The target is the protein component of ribonuclease P from Fastidiosibacteraceae.

Target sequence: MLRNTLAKENILRGNEISAAFDHIFHKIYTPHFSFLIAEKSDEIPAVGVIIAKKKVKSAVKRNLCRRLIKESFRRHKHLFVGKAVVAIATKSAKSAQKGELWQSLEQFISASEVL

Starting binder sequence: SKAKLEAMEKKLENYREIMPIFRDAMGPDPDKALAEIGDDEEVAESYRLYRDLRRRFNAFEKEFKAFLAAGGADD

Predicted complex (target, then binder):
Amino acid sequence: MLRNTLAKENILRGNEISAAFDHIFHKIYTPHFSFLIAEKSDEIPAVGVIIAKKKVKSAVKRNLCRRLIKESFRRHKHLFVGKAVVAIATKSAKSAQKGELWQSLEQFISASEVL
Amino acid sequence: SKAKLEAMEKKLENYREIMPIFRDAMGPDPDKALAEIGDDEEVAESYRLYRDLRRRFNAFEKEFKAFLAAGGADD
């Protein structure tokens, strides 16, 4: 049975993240993540994740954050047509439970619905 | 020109707003952090992106300062 995943085109690579910094038009702040939203030249929605080891030392926690961000984005790709989203884990993510991380993602989605 | 001044000011404001986000998330010195990270390539890539952003911001500030010194908006 195949699982739904983000396609490769929906994941920002390093050079694409760097390029997005010049086109950021909106920022969304939540307790555990900050989101930078940039215009893209194509219509393909894409997400990139930045998590610093120094702030989130547990590899298990870092992988959880990446998975939850990508899943939230996958479920709501329709909000981000033509947009690049760069997600940055804050210091507080290191001690947050899965439910708390998900609540921050719900705030992000709600704020994005008015874009 | 006035249009160019406005565009540069907006870009500078954007850099100034996002740099604290990266500094809070990743610390003040990505070069020092890169020297300390070891084998986690995904984390190292994140610090390289932050370093690139900081370098681009610094370069843009120099460009803006030069634009102003050359009489930028006065034309």

All structures and outcomes here are computed by a prediction model, not measured, and real binding may differ.

The first variant combines N14F and E42L. The binder's N14 hydrogen-bonds to the target's K27 and F21 backbone, while its E42 forms a salt bridge with the target's R66. Carrying these mutations, the binder is predicted to interact more weakly than the starting design, which remains the running best. No reliable bound structure emerges. Neither hydrophobic side chain can make the polar contacts of the residue it replaces, which may explain the loss.

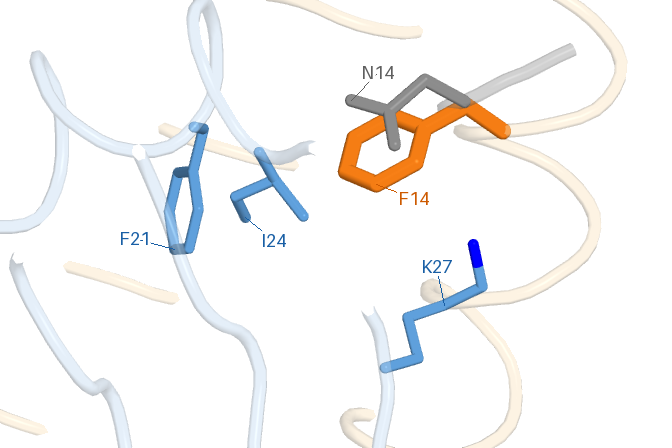
N14F beside the target's F21, I24 and K27, with the old side chain gray, the new one orange and target residues blue. Each close-up shows one of several predicted models, with close polar atoms joined by dashes; only those that persist from model to model count as bonds in the text.

S46D and R56K both lie in the binder's third helix. S46 only grazes the target's V49, I50 and I51, while R56 hydrogen-bonds to the target's S18 and pairs with its D22. Against the running best, the pair is predicted to make a better binder, and both mutations are carried forward. D46 rests against the target's I50 and I51, hydrogen-bonds to the I51 backbone and forms a salt bridge with R66, which the binder's E42 gives up. K56 keeps the bridge to D22. The carboxylate, suited to both a backbone amide and an arginine, is the likelier source of the gain, though it is not tested alone.

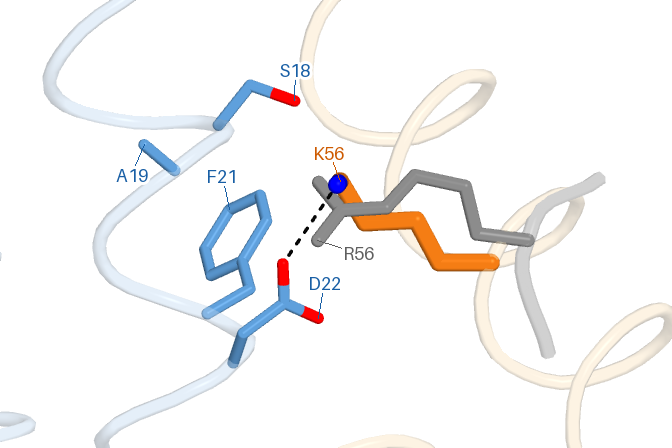
R56K with the target's S18, F21 and D22.

The next variant makes K11R, F22Y and E45Y. The binder's F22 sits among the target's F21, L36, I50 and I88, whereas K11 and E45 now just brush the target's D22 and G14, respectively. Predicted binding after these mutations is much weaker, and the model cannot place the binder with confidence. A tyrosine hydroxyl may be costly to bury among such nonpolar side chains, but the other mutations could contribute.

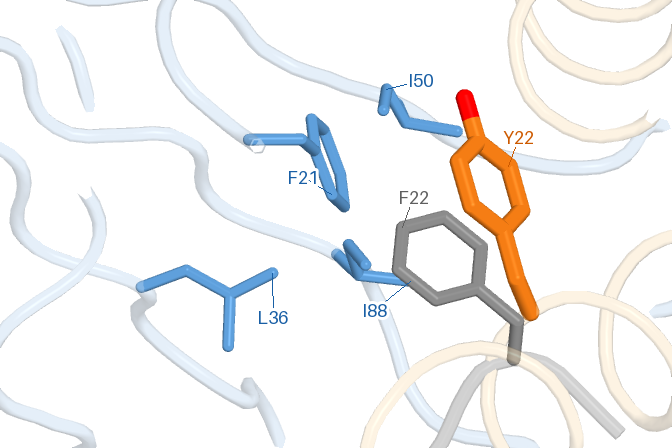
F22Y amid the target's F21, L36, I50 and I88.

A25V and L53Y alter the binder's first and third helices. A25 lies at the edge of contact with the target's A52, K55, I88 and A89, and L53 leans on the target's F21. When they are introduced into the running best, modelled binding is greatly weakened and no dependable complex forms. Both replacements are larger, so crowding at either site is plausible.

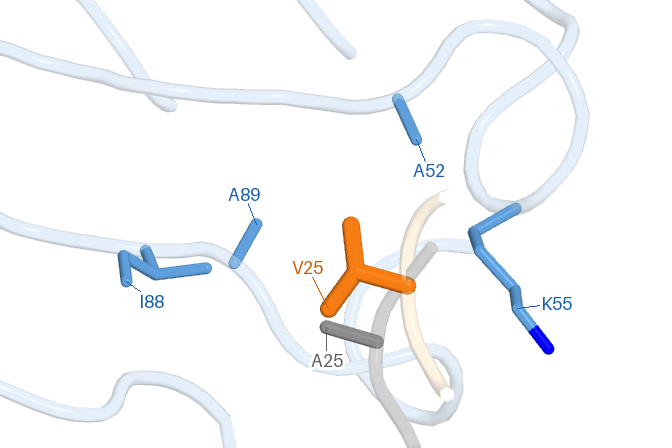
A25V near the target's A52, K55, I88 and A89.

A25V returns with D46M and D52Y. The binder's D46 engages the target's I50, I51 and R66, and its D52 makes only glancing contact with the target's S18. With these three, the binder forms a far weaker predicted interaction than the running best, and its placement is uncertain. Methionine cannot reproduce the aspartate's polar bonds, although the valine shared with the previous variant is also suspect.

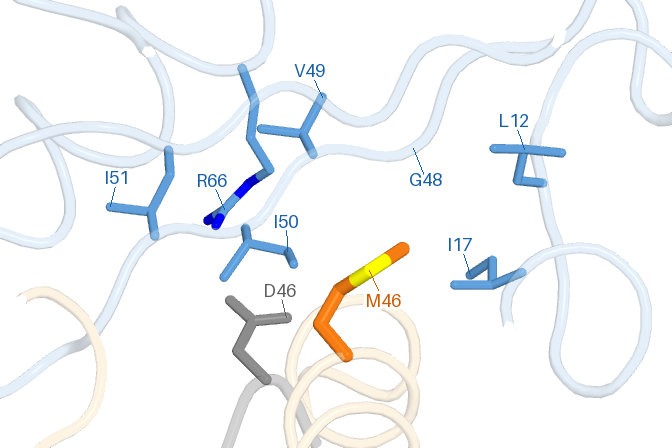
D46M with the target's I50, I51 and R66.

K11E and K56F replace two binder lysines near the target's D22. K11 scarcely reaches it, while K56 forms a salt bridge with it and lies against the target's S18. The pair is predicted to leave a much poorer binder, with no trustworthy bound arrangement. Removing the positive partner of D22 while adding a negative charge nearby probably makes this patch unfavorable.

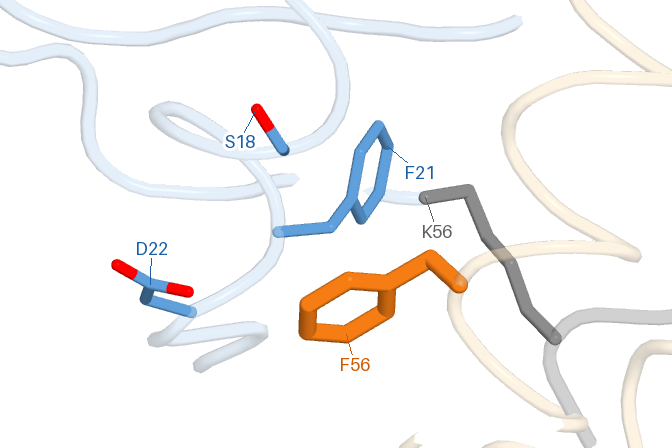
K56F beside the target's S18, F21 and D22.

F22E, L49M and L53V change three hydrophobic binder residues. F22 occupies the nonpolar patch formed by the target's F21, L36, I50 and I88; L49 covers the target's G14, I17, S18 and I50; and L53 meets its F21. Computed binding afterward is far weaker, and the binder finds no well-defined position. Burying a carboxylate in place of the phenyl ring is the most obvious liability, and the shorter valine may also lose its reach to F21.

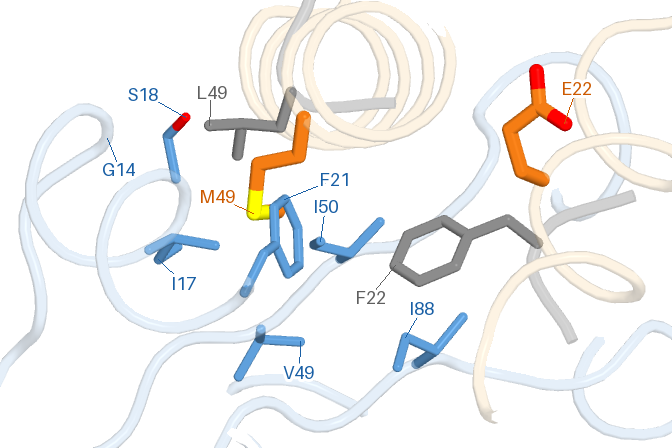
L49M and F22E laid onto the earlier design's pose, with the target's G14, I17, S18, F21, I50 and I88.

Another variant brings together E17F, D46E and D52E. The binder's E17 pairs with the target's K27, D46 bonds to the target's I51 backbone and R66, and D52 skims its S18. Once these enter the running best, predicted binding drops sharply. F17 spreads over the target's K27, Y29 and L36 but forfeits the salt bridge, and the binder's F22 loses L36. E46 still pairs with R66 yet no longer holds I50 or I51, while E52 stays marginal. Charge alone therefore seems insufficient at position 46, where aspartate's shorter reach may suit the backbone.

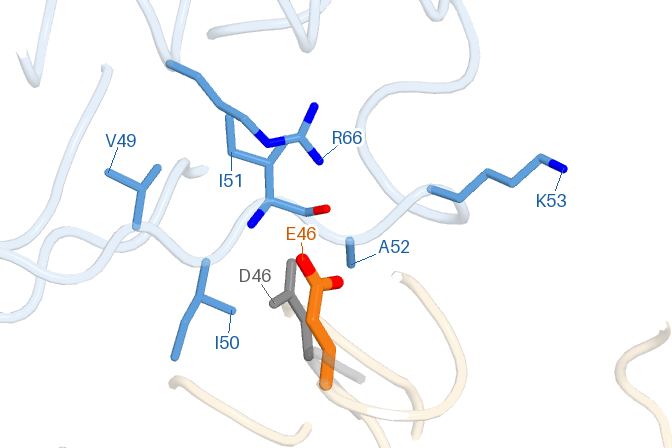
D46E with the target's I50, I51 and R66.

I37Y and Y47E affect binder residues that both rest on the target's K54, with Y47 also covering A52. Carrying them, the binder is expected to interact more weakly than the running best. Y37 still lies against K54, but E47 makes no lasting contact, and the bridge from the binder's E36 to K54 disappears. Although an acid might seem suited to this lysine-rich loop, the ring's broad surface probably serves it better.

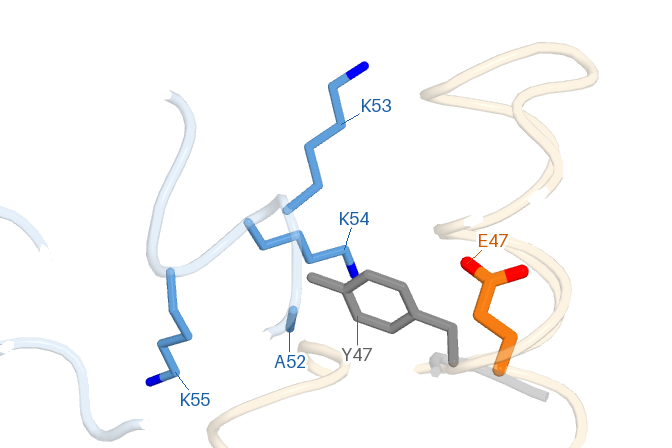
Y47E beside the target's A52, K53, K54 and K55.

K11R is next paired with E17I. The binder's K11 is barely within reach of the target's D22, whereas E17 lies along the target's K27 and pairs with its charge. Against the running best, the result is a far poorer predicted binder that the model cannot dock convincingly. Losing the salt bridge is a plausible cause, as with E17F, but the arginine also appeared in an earlier weakened variant and cannot be cleared.

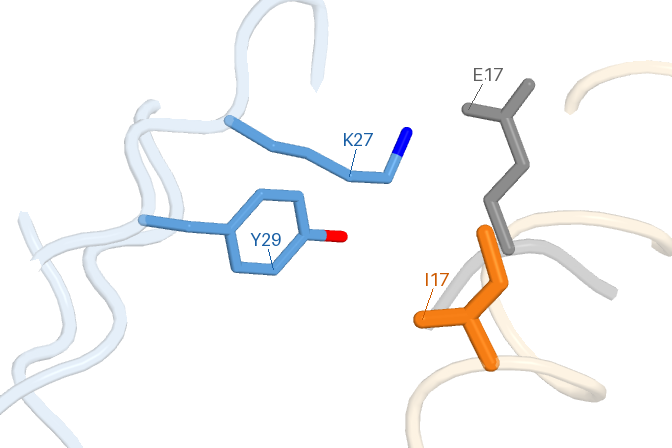
E17I near the target's K27 and Y29.

M26L, I37N and E42N follow. The binder's M26 contacts the target's I50 and A52, I37 contacts its K54, and E42 lightly touches its K53. Modelled binding after these mutations is much weaker. L26 keeps the methionine's partners, but N37 hardly reaches K54 and N42 has no stable partner. The binder's Y47 also leaves A52 and K54, and its D46 loses R66. Nonpolar bulk at position 37 may help hold this part of the binder against the target's loop.

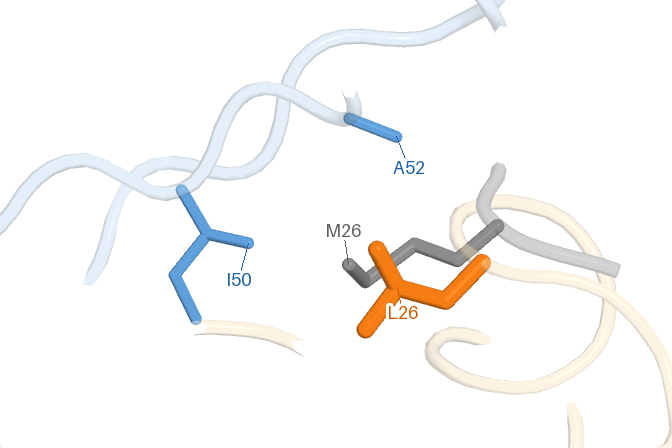
M26L with the target's I50 and A52.

I21L and L49F both preserve hydrophobic character. The binder's I21 lies on the target's Y29, and L49 fits against the target's G14, I17, S18 and I50. When they are introduced, predicted binding is greatly weakened. L21 retains Y29, whereas F49 keeps I17 and I50 but loses G14 and S18, and the binder's Y47 again parts from A52 and K54. A rigid ring may fit the target's helix less closely than leucine does and displace neighboring contacts.

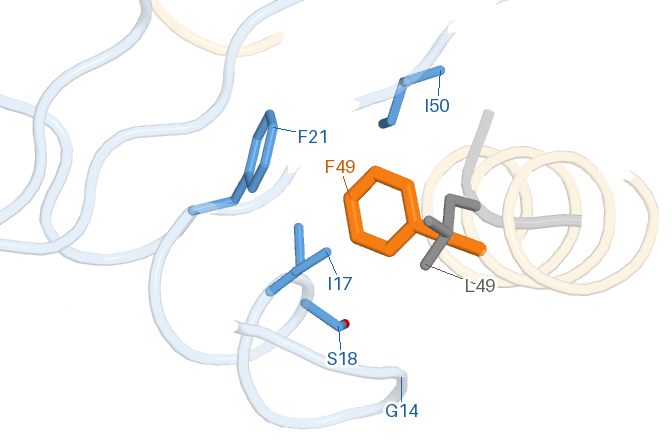
L49F with the target's G14, I17, S18 and I50.

K11Q and E42R act at the interface's margins, where the binder's K11 grazes the target's D22 and its E42 grazes the target's K53. With both, the binder forms a stronger predicted interaction, and this variant becomes the running best. Q11 only brushes the target's F21 and D22. R42 lies against the target's R66, putting two positive charges close together. Arginines can stack, but these contacts do not clearly explain the gain.

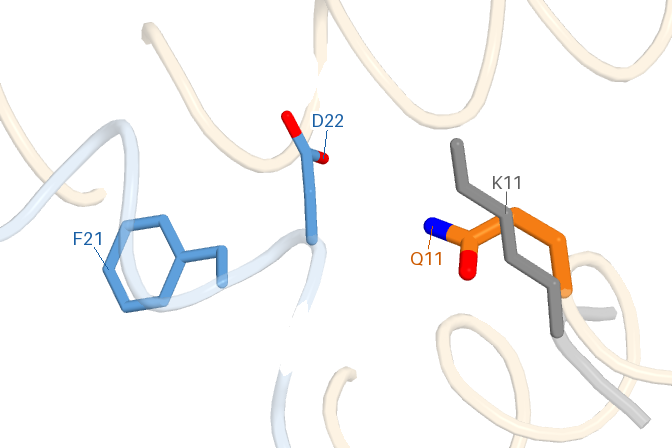
K11Q near the target's F21 and D22.

The next variant makes N14S, R42E and A70S. The binder's N14 hydrogen-bonds to the target's F21 backbone, R42 adjoins the target's R66, and A70 has no persistent contact. Against the running best, this is predicted to be a better binder, and all three changes are kept, restoring the original E42. S14 only skims the target's I24 and K27, and neither E42 nor S70 holds the target. Relief of repulsion from R66 may help, but the contacts leave the gain largely unexplained. The asparagine's hydrogen bond appears dispensable.

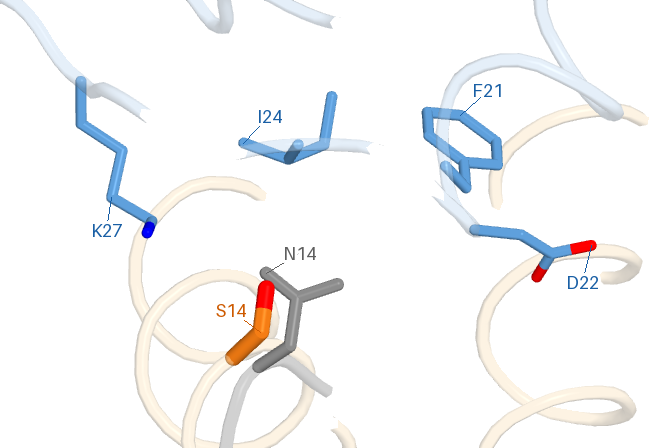
N14S with the target's F21, I24 and K27.

E17G and I21Y change the binder's first helix, where E17 pairs with the target's K27 and I21 rests on the target's Y29. Predicted binding after these mutations is far weaker, and the binder shifts on the target. G17 makes no regular contact, while Y21 moves to the target's K55 and I88 and hydrogen-bonds to its A89 backbone. The binder's F22 loses the target's F21 and L36. The new contacts apparently cannot compensate for the disturbed core, and glycine may also loosen the helix.

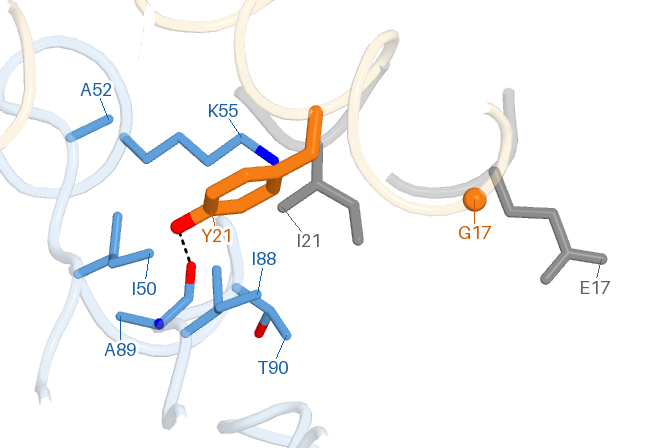
I21Y and E17G, with the old binder laid onto the new pose, near the target's K55, I88 and A89.

G27P and E45L alter binder residues with only faint contacts: G27, in a loop, with the target's K55, and E45 with the target's G14. When they are introduced into the running best, computed binding falls steeply. P27 has no steady partner and L45 remains peripheral, but the binder's M26 loses the target's I50 and A52, and its F22 loses L36. Proline's restricted backbone may distort the turn after M26, though the leucine's part is not separated.

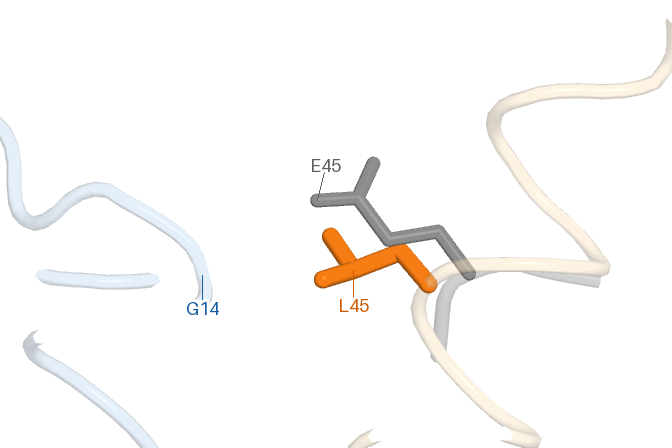
E45L beside the target's G14.

Q11G and S14D replace the binder's Q11, which brushes the target's F21 and D22, and S14, which brushes the target's I24 and K27. Carrying both, the binder is predicted to interact far more weakly than the running best. G11 loses contact, and D14 gains a salt bridge with K27. Elsewhere, the binder's I37 and Y47 both release the target's K54. Glycine may destabilize the helix, or the new bridge may draw the binder out of position.

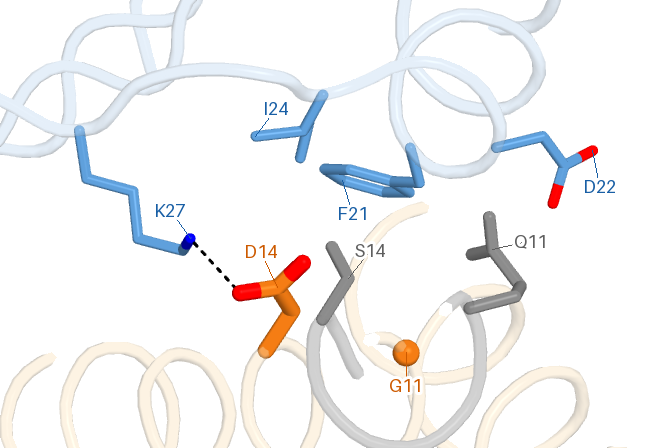
S14D and Q11G with the target's F21, D22, I24 and K27.

The best design overall carries K11Q, N14S, S46D, R56K and A70S. It is predicted to bind far better than the starting design, with a confidently modelled interface.

Final binder sequence: SKAKLEAMEKQLESYREIMPIFRDAMGPDPDKALAEIGDDEEVAEDYRLYRDLRRKFNAFEKEFKAFLASGGADD

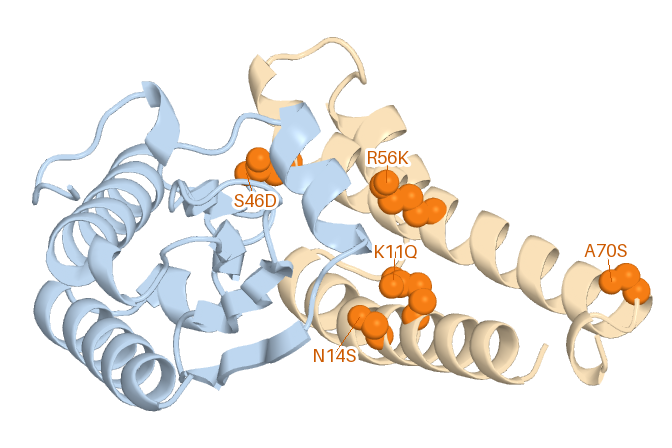
The whole final complex, with the target pale blue, the binder pale orange and side chains that differ from the start as orange spheres.

Because the mutations came in groups, preferences at single positions are inferences. The predictions favor a closely fitted hydrophobic core, with the binder's F22 against the target's F21, L36, I50 and I88. Around it, the binder's I18 covers the target's I24 and L36, I21 its Y29, M26 its I50 and A52, L49 its G14, I17, S18 and I50, and L53 its F21.

Around that core, they favor a short acid at binder position 46 to hydrogen-bond to the target's I51 backbone; its bridge to R66 is not evident in the final model. They also favor an acid at 17 for the target's K27 and a lysine at 56 for its D22, which the binder's Y15 also hydrogen-bonds. The target's K54 is best served by an aromatic ring at 47, nonpolar bulk at 37 and an acid at 36. Neutral polar residues suit positions 11 and 14.

The predictions argue against polar groups at binder position 22, extra bulk at 25, 49 or 53, glycine in the first helix and proline in the loop after it. Above all, they disfavor gaining a peripheral contact at the expense of F22's seat or Y47's hold on the target's K54.